User: How does a nanobody grip a surface where exposed hydrocarbon side chains lie among acidic groups that are costly to strip of water? The target is a polymerase nucleotidyl transferase domain-containing protein from Alphaproteobacteria.

Target: MTSRLAPVLDELRRAAPDLQRRGIVHAGVFGSVARGDERPDSDIDIVIEYDVERIGDILDLVTVADAIGGMVRRRLPGSRVDVADACMLRPPVRAAVQRDAVYAF

Starting nanobody: EVQLVESGGGLVQTGGSLRLSCTASGSISSLPAMGWYRQVPGTQYELVAGIFGNGYTKYEDSVKGRFTISRDNAKNTLYLQMNSLKPEDTGMYYCAGVRIPGASDSWGQGTQVTVSS

A model of the two together, with the target as the first chain:
């Protein structure tokens, strides 16, 4: 099984100028894909950090999170993609992100 | 999924005050943003006031200085204090919360605010 980390990072890096204009300051992969121990049915876990001052309408957070999920799924069809907010992580997830995350930008 | 229920709407005279409440069925402390919207008839919902997880607030220009958004995480409740009400503030007010996991939003049923001249 070929790792999905590099394709996901590449997609996020290609989208970085648009995502940054929309208020996303950092985006990365964490979890099993980042560690290199994913199974074929593992979720692709994305973490994002955003600047609230650059977010206009609060619904824009939903729109940008959906766009990130969509671009990754288009690059890797059939994948399940979870997008997480770095500012709102539960403690176990925060620890996993701090330990494992690989950032595209 | 969190369920949201608004209350506190009603009829008030120009210059009066109302406090809207939005009670959630679950914890709001994990929501990255919540807000109050009002519907202009025949158009989309417009954000009146929003609050982010770090406490940063945003307001529509027409309500700045008159309305205050706040939340009480212990009570899972979002508030909108509306002072110096004008007839133009009349409308249906909705509470909304967003989640980044699953890229979804939750909305309440709305509460009517009517400001008489």
């Amino acid at each position: 099984m070929t790792s999905r980390l590099a394709p996901v990072l590449d997609e996020l890096r290609r989208a970085a100028p648009d995502l940054q204009r929309r208020g996303i300051v950092h985006a990365g992969v964490f979890g099993s894909v980042a560690r290199g121990d994913e199974r074929p049915d593992s979720d692709i876990d994305i973490v994002i950090e955003y600047d609230v001052e650059r977010i206009g309408d609060i619904l824009d957070l939903v729109t940008v999170a959906d766009a990130i999920g969509g671009m990754v799924r288009r690059r890797l069809p059939g994948s399940r993609v979870d997008v997480a907010d770095a500012c709102m992580l539960r403690p176990p997830v925060r620890a996993a992100v701090q330990r494992d995350a690989v950032y595209a930008f | 999924e969190v369920q949201l229920v608004e209350s506190g709407g009603g009829l008030v005279q120009t210059g009066g005050s109302l406090r809207l409440s939005c009670t959630a069925s679950g914890s709001i402390s994990s929501l990255p943003a919540m807000g109050w919207y009002r519907q202009v008839p025949g158009t989309q919902y417009e954000l009146v006031a929003g609050i982010f997880g770090n406490g940063y607030t945003k307001y529509e220009d027409s309500v700045k200085g008159r309305f205050t958004i706040s939340r009480d995480n212990a009570k899972n409740t979002l508030y909108l204090q509306m002072n110096s009400l004008k007839p133009e503030d009349t409308g249906m007010y909705y509470c909304a919360g967003v989640r980044i996991p699953g890229a979804s939003d939750s909305w309440g049923q709305g509460t009517q605010v009517t400001v008489s001249s």

Reply: It needs to cover the nonpolar surface while leaving charged groups solvated or paired. Every structure and effect here comes from computational prediction, without experimental confirmation. Numbering runs sequentially along each chain, not by an antibody scheme. Each variant is compared with the reference, the best design so far.

User: What does S104R in CDR3 do?

Reply: It is computed to be strongly unfavorable. Serine grazes target V62, while arginine finds no stable partner. A long, charged side chain may fit poorly beside this nonpolar spot.

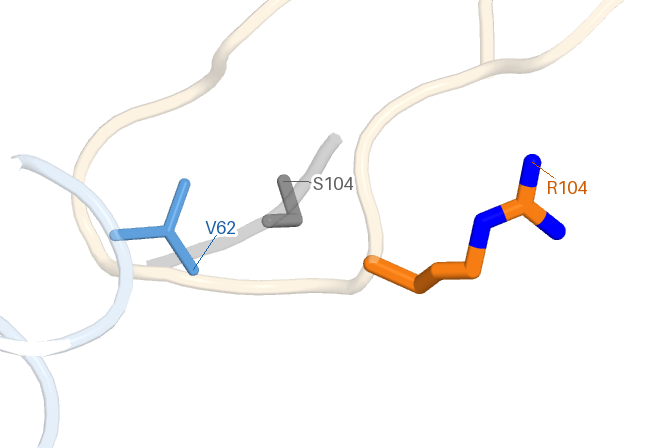
S104R near target V62, with the old side chain gray, the new one orange and target residues blue. The close-ups each come from a single predicted structure, whose polar contacts are dashed; the text goes by what most predictions agree on, which may be fewer bonds.

User: And I100V, in the same loop?

Reply: This is also computed to be very unfavorable. Isoleucine rests against target I48, V83 and D85. Valine is a carbon shorter, but the variant has no reliable predicted placement, so the cause is uncertain.

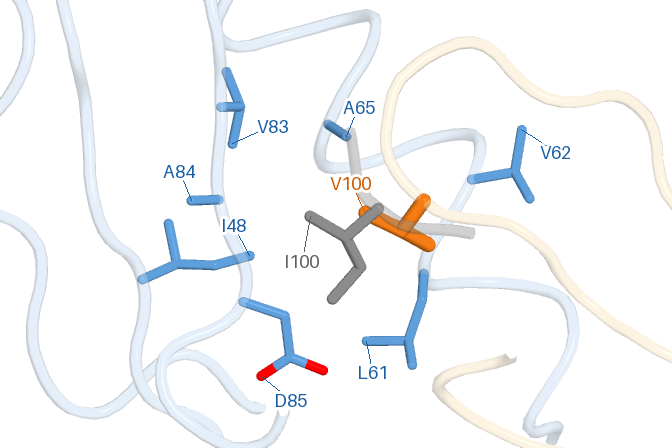
I100V with target I48, V83 and D85.

User: What about P32N in CDR1?

Reply: The replacement is computed to be favorable and enters the reference. Proline only brushes target Y50, L61, D85 and M88. Asparagine lies against M88 and hydrogen-bonds to D85, plausibly giving that carboxylate a partner that proline cannot supply.

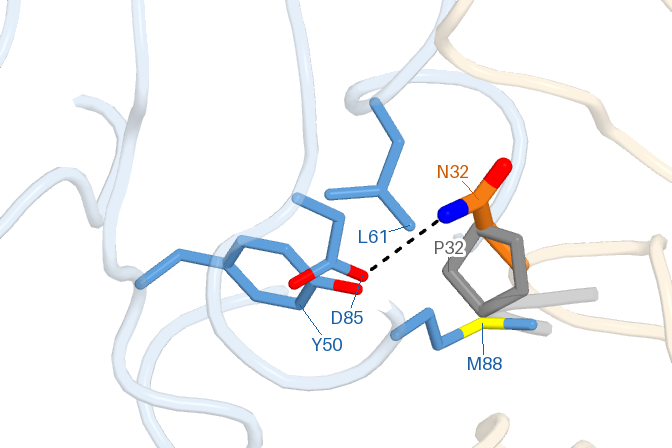
P32N among target Y50, L61, D85 and M88.

User: How do V98H and P101T fare together in CDR3?

Reply: The pair is computed to be strongly unfavorable. Histidine keeps valine's contacts with target I58, L59 and V62, and threonine adds a hydrogen bond to the backbone of target V83. However, binder I100 changes partners, and binder A103 and D105 lose target A65 and L59, respectively. A polar ring may suit this greasy patch poorly, though neither replacement is isolated.

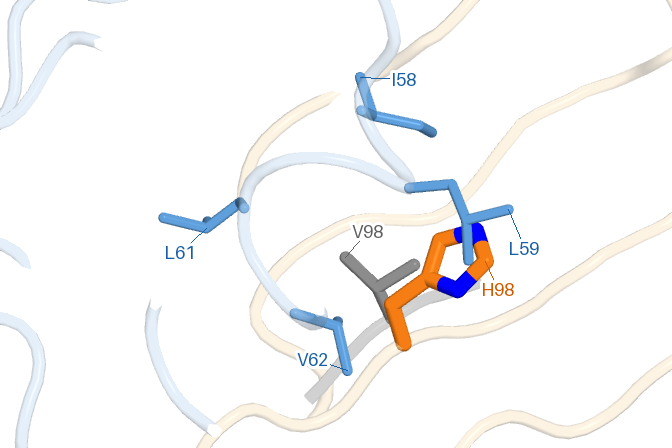
V98H beside target I58, L59, L61 and V62.

User: Suppose F52Y in CDR2 accompanies V98I.

Reply: That variant is computed to be highly unfavorable. In the reference, F52 nestles among target Y50, V52, I55, I58 and L61, with binder V98 also against I58. Both replacements add bulk and might crowd this region, but no dependable binding geometry emerges.

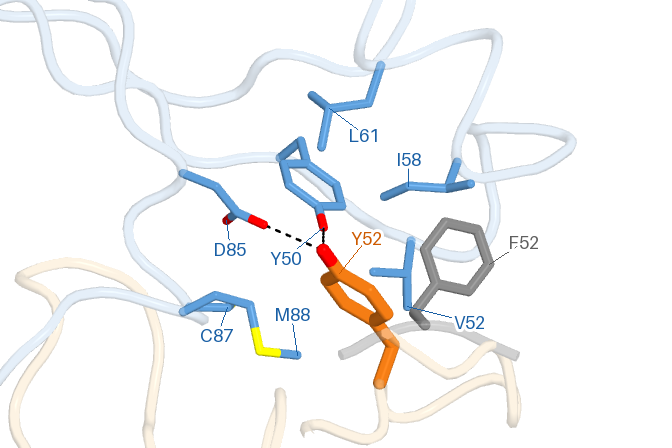
F52Y with target Y50, V52, I58 and L61.

User: What happens with N32K?

Reply: Lysine is computed to be very unfavorable. It still touches target M88 but loses the hydrogen bond to D85. Despite the complementary charge, its length probably puts the donor in the wrong place.

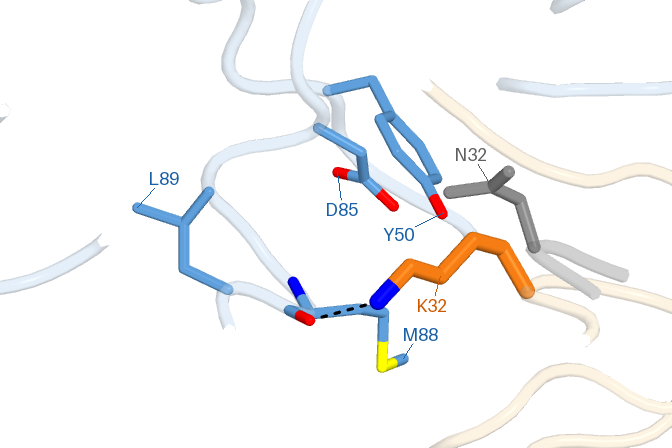
N32K near target D85 and M88.

User: And G53N in CDR2 with A103L in CDR3?

Reply: Together they are computed to be roughly neutral, so the reference stands. Asparagine makes fuller contact with target M88, and leucine retains alanine's partners, target A65 and D66. Binder F52 and I100 each lose some contact, perhaps offsetting the gain.

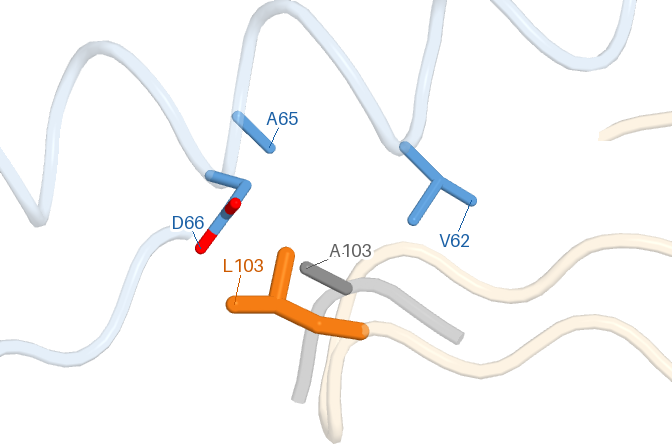
A103L beside target V62, A65 and D66.

User: What about L31F in CDR1 with G53H?

Reply: This combination is computed to be favorable, and both are carried forward. Phenylalanine, like leucine, only skims target M88, whereas histidine settles against it as glycine could not. Binder L47 also gains target D57. Covering methionine with a ring may help, but the credit belongs to the pair.

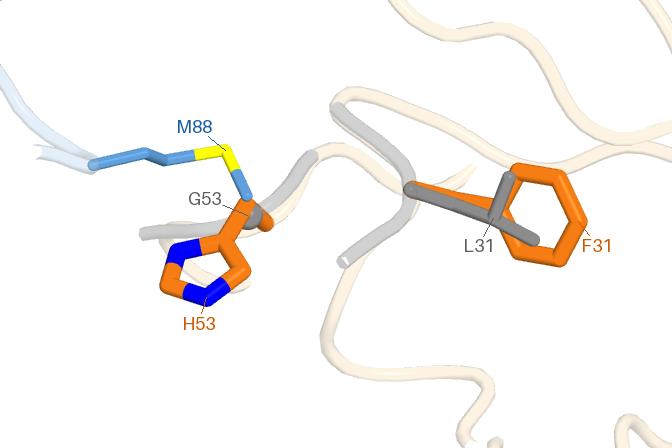
G53H and L31F around target M88.

User: How does K58I in CDR2 compare?

Reply: It is computed to be strongly unfavorable. Lysine hydrogen-bonds to the backbone of target I55 and lies against G56. Isoleucine cannot donate that bond and holds no lasting contact. The nanobody shifts, suggesting that lysine helps set its orientation.

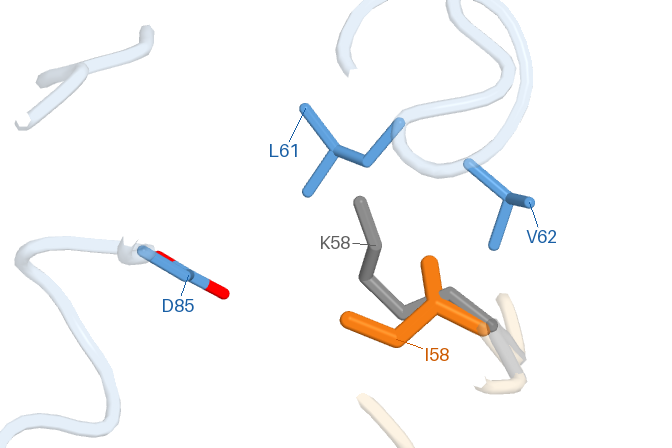
K58I with target L61, V62 and D85, the old binder overlaid on the new pose.

User: And Y56N in CDR2 combined with I100V?

Reply: The variant is computed to be unfavorable. Tyrosine spans target V52 and E53, while asparagine reaches only V52. Valine keeps target V83 but gives up I48, Y50, L61 and D85. Either loss of coverage could contribute.

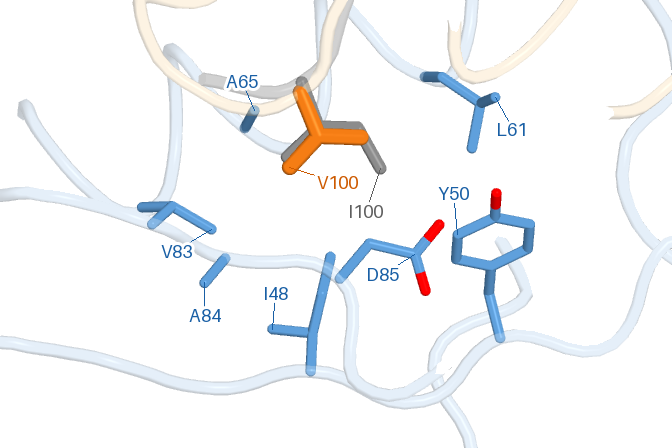
I100V among target I48, Y50, L61, V83 and D85.

User: What do N32L and M34F do in CDR1?

Reply: Jointly, they are computed to be very unfavorable. Leucine contacts target Y50, L61 and M88 but cannot hydrogen-bond to D85. Residue 34 only grazes target I58, before and after. The lost bond is a plausible cause, as with N32K, although M34F could matter too.

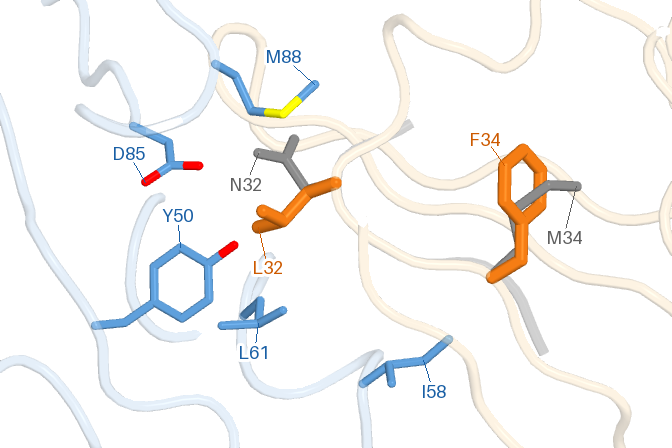
N32L and M34F with target Y50, I58, L61, D85 and M88.

User: What about Y56E?

Reply: Glutamate is computed to be unfavorable. It keeps target V52 and loses E53, whose like charge might repel it. A new hydrogen bond from binder K58 to the V52 backbone does not make up the difference.

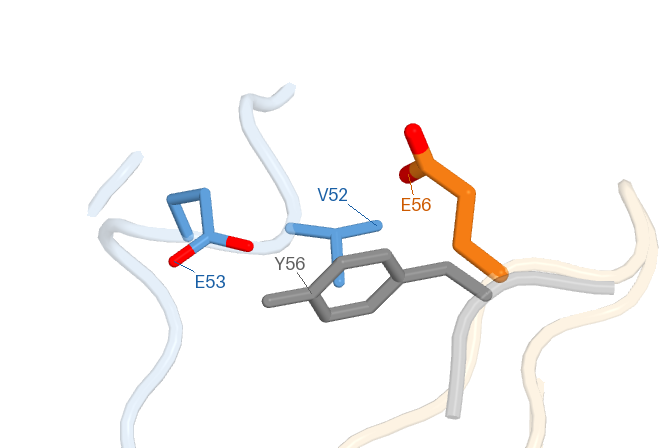
Y56E beside target V52 and E53.

User: And the uncharged Y56Q?

Reply: It too is computed to be unfavorable, with the same loss of target E53 and the same added backbone bond. Charge alone therefore cannot explain the pattern. Asparagine, glutamate and glutamine all lack tyrosine's broad ring, the likelier common cause.

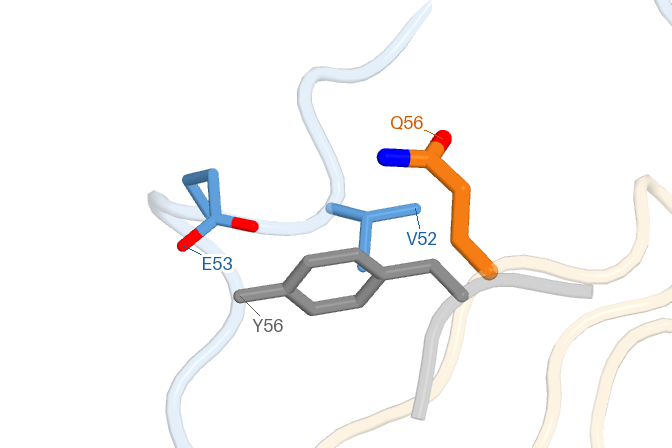
Y56Q beside target V52 and E53.

User: How does F52Q fare?

Reply: The change is computed to be strongly unfavorable. Of phenylalanine's partners, glutamine retains only target V52. A flexible polar amide seems a poor filler for this hydrophobic hollow.

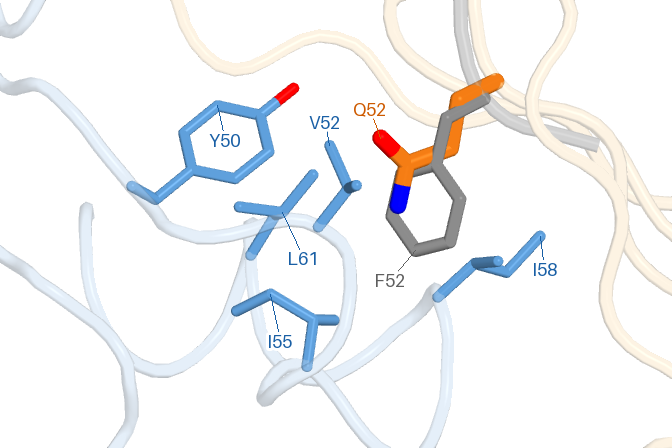
F52Q among target Y50, V52, I55, I58 and L61.

User: And F52Y by itself?

Reply: Even alone, it is computed to be highly unfavorable. The nanobody moves, with tyrosine touching target I55, C87 and M88 and hydrogen-bonding to D85, while binder V98 loses target L59 and L61. The original hollow apparently does not accommodate the hydroxyl.

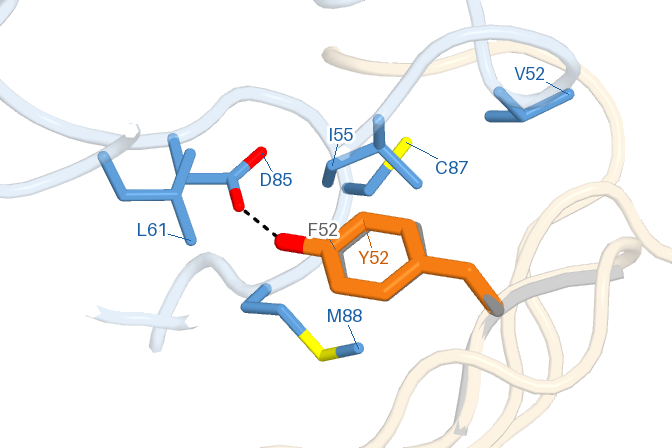
F52Y with target I55, D85, C87 and M88, the old binder overlaid on the new pose.

User: What does G35T in CDR1 do?

Reply: Threonine is computed to be very unfavorable. Glycine lightly touches target I58, but threonine makes no consistent contact, and nearby binder Y37 loses target D57 and I58. Having no side chain here may permit a close approach.

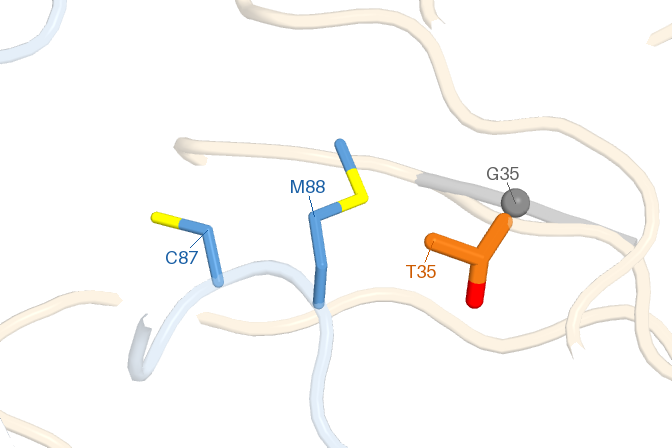
G35T with target C87 and M88, the old binder overlaid on the new pose.

User: And G35D together with F52S?

Reply: This variant is computed to be strongly unfavorable, and its placement is unreliable. It puts a charge where glycine approached target I58 and removes the ring from the hydrophobic hollow. Either could be responsible.

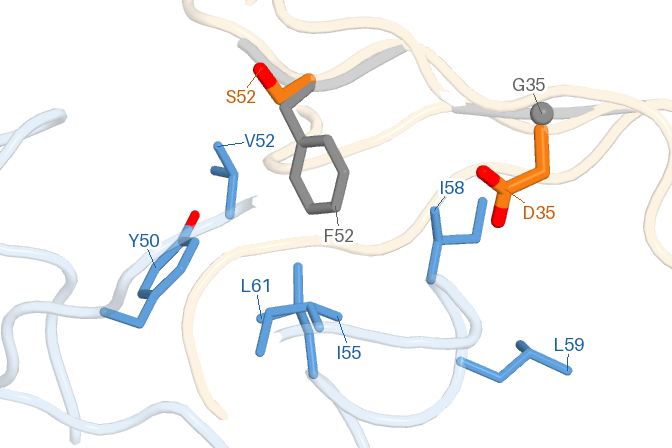
F52S and G35D with target Y50, V52, I55, I58 and L61, the variant overlaid on the earlier design's pose.

User: What about P101S in CDR3?

Reply: Serine is computed to be favorable and joins the reference. Both residues merely brush target V83, so contacts do not explain the gain. Releasing proline's backbone constraint is one possibility.

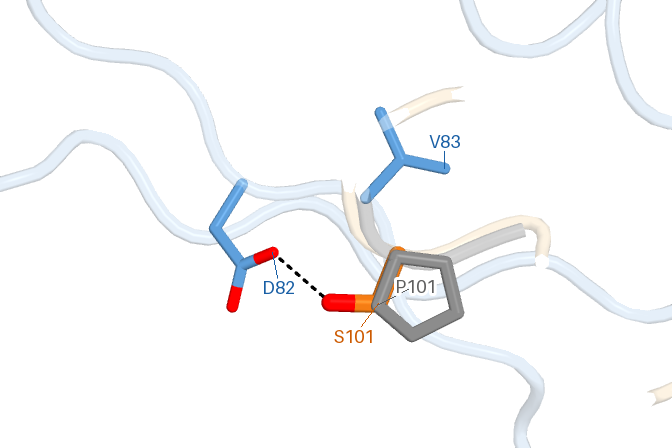
P101S near target D82 and V83.

User: And I100V with S104T?

Reply: The pair is computed to be about neutral and is not kept. Valine touches target V83 and A84, losing isoleucine's wider reach, while threonine grazes V62 as serine did. Binder K58 gains a hydrogen bond to the backbone of target E53. Valine's cost thus seems to depend on its surroundings.

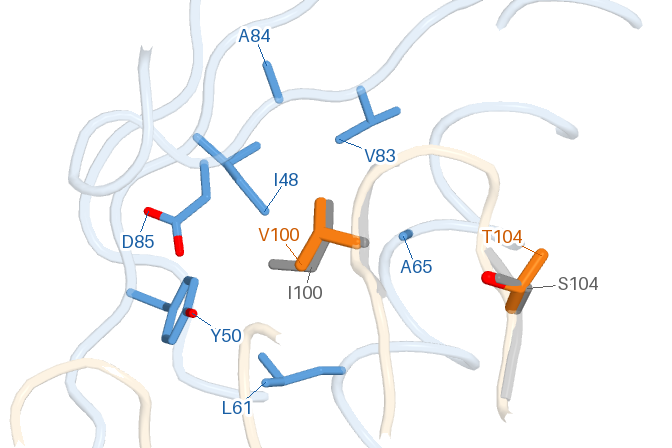
I100V and S104T with target I48, Y50, L61, V83, A84 and D85.

User: Which design is best overall, and what does this target want?

Reply: The best carries L31F, P32N, G53H and P101S. It is computed to be far more favorable than the start, with a confidently predicted interface.

Final nanobody: EVQLVESGGGLVQTGGSLRLSCTASGSISSFNAMGWYRQVPGTQYELVAGIFHNGYTKYEDSVKGRFTISRDNAKNTLYLQMNSLKPEDTGMYYCAGVRISGASDSWGQGTQVTVSS

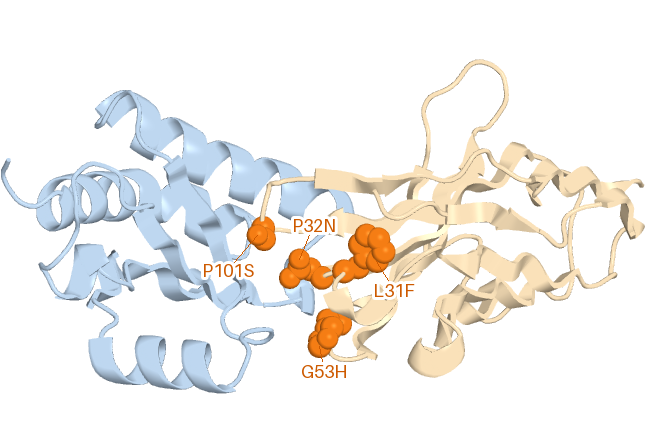
The final complex, with the target pale blue, the binder pale orange and side chains that differ from the start as orange spheres.

The predictions favor a closely fitted hydrophobic center: binder F52 in the hollow around target I55, I58 and L61, V98 against the same helix, and I100 reaching toward target I48 and V83, though valine there is tolerated in one setting. Binder framework residues Y37, L47 and W107 cover target D57 to L59, but are never varied here.

Around that center, they favor well-placed donors, with binder N32 meeting target D85 and K58 meeting the I55 backbone. They also favor rings at the rim: binder Y56 over target V52 and E53, and H53 on M88, the latter supported only alongside F31. Serine is preferred to proline at binder position 101.

The changes to avoid are polar groups at binder position 52, even a hydroxyl, added bulk at 35, arginine at 104, and replacements that sacrifice the hydrogen bonds at 32 and 58.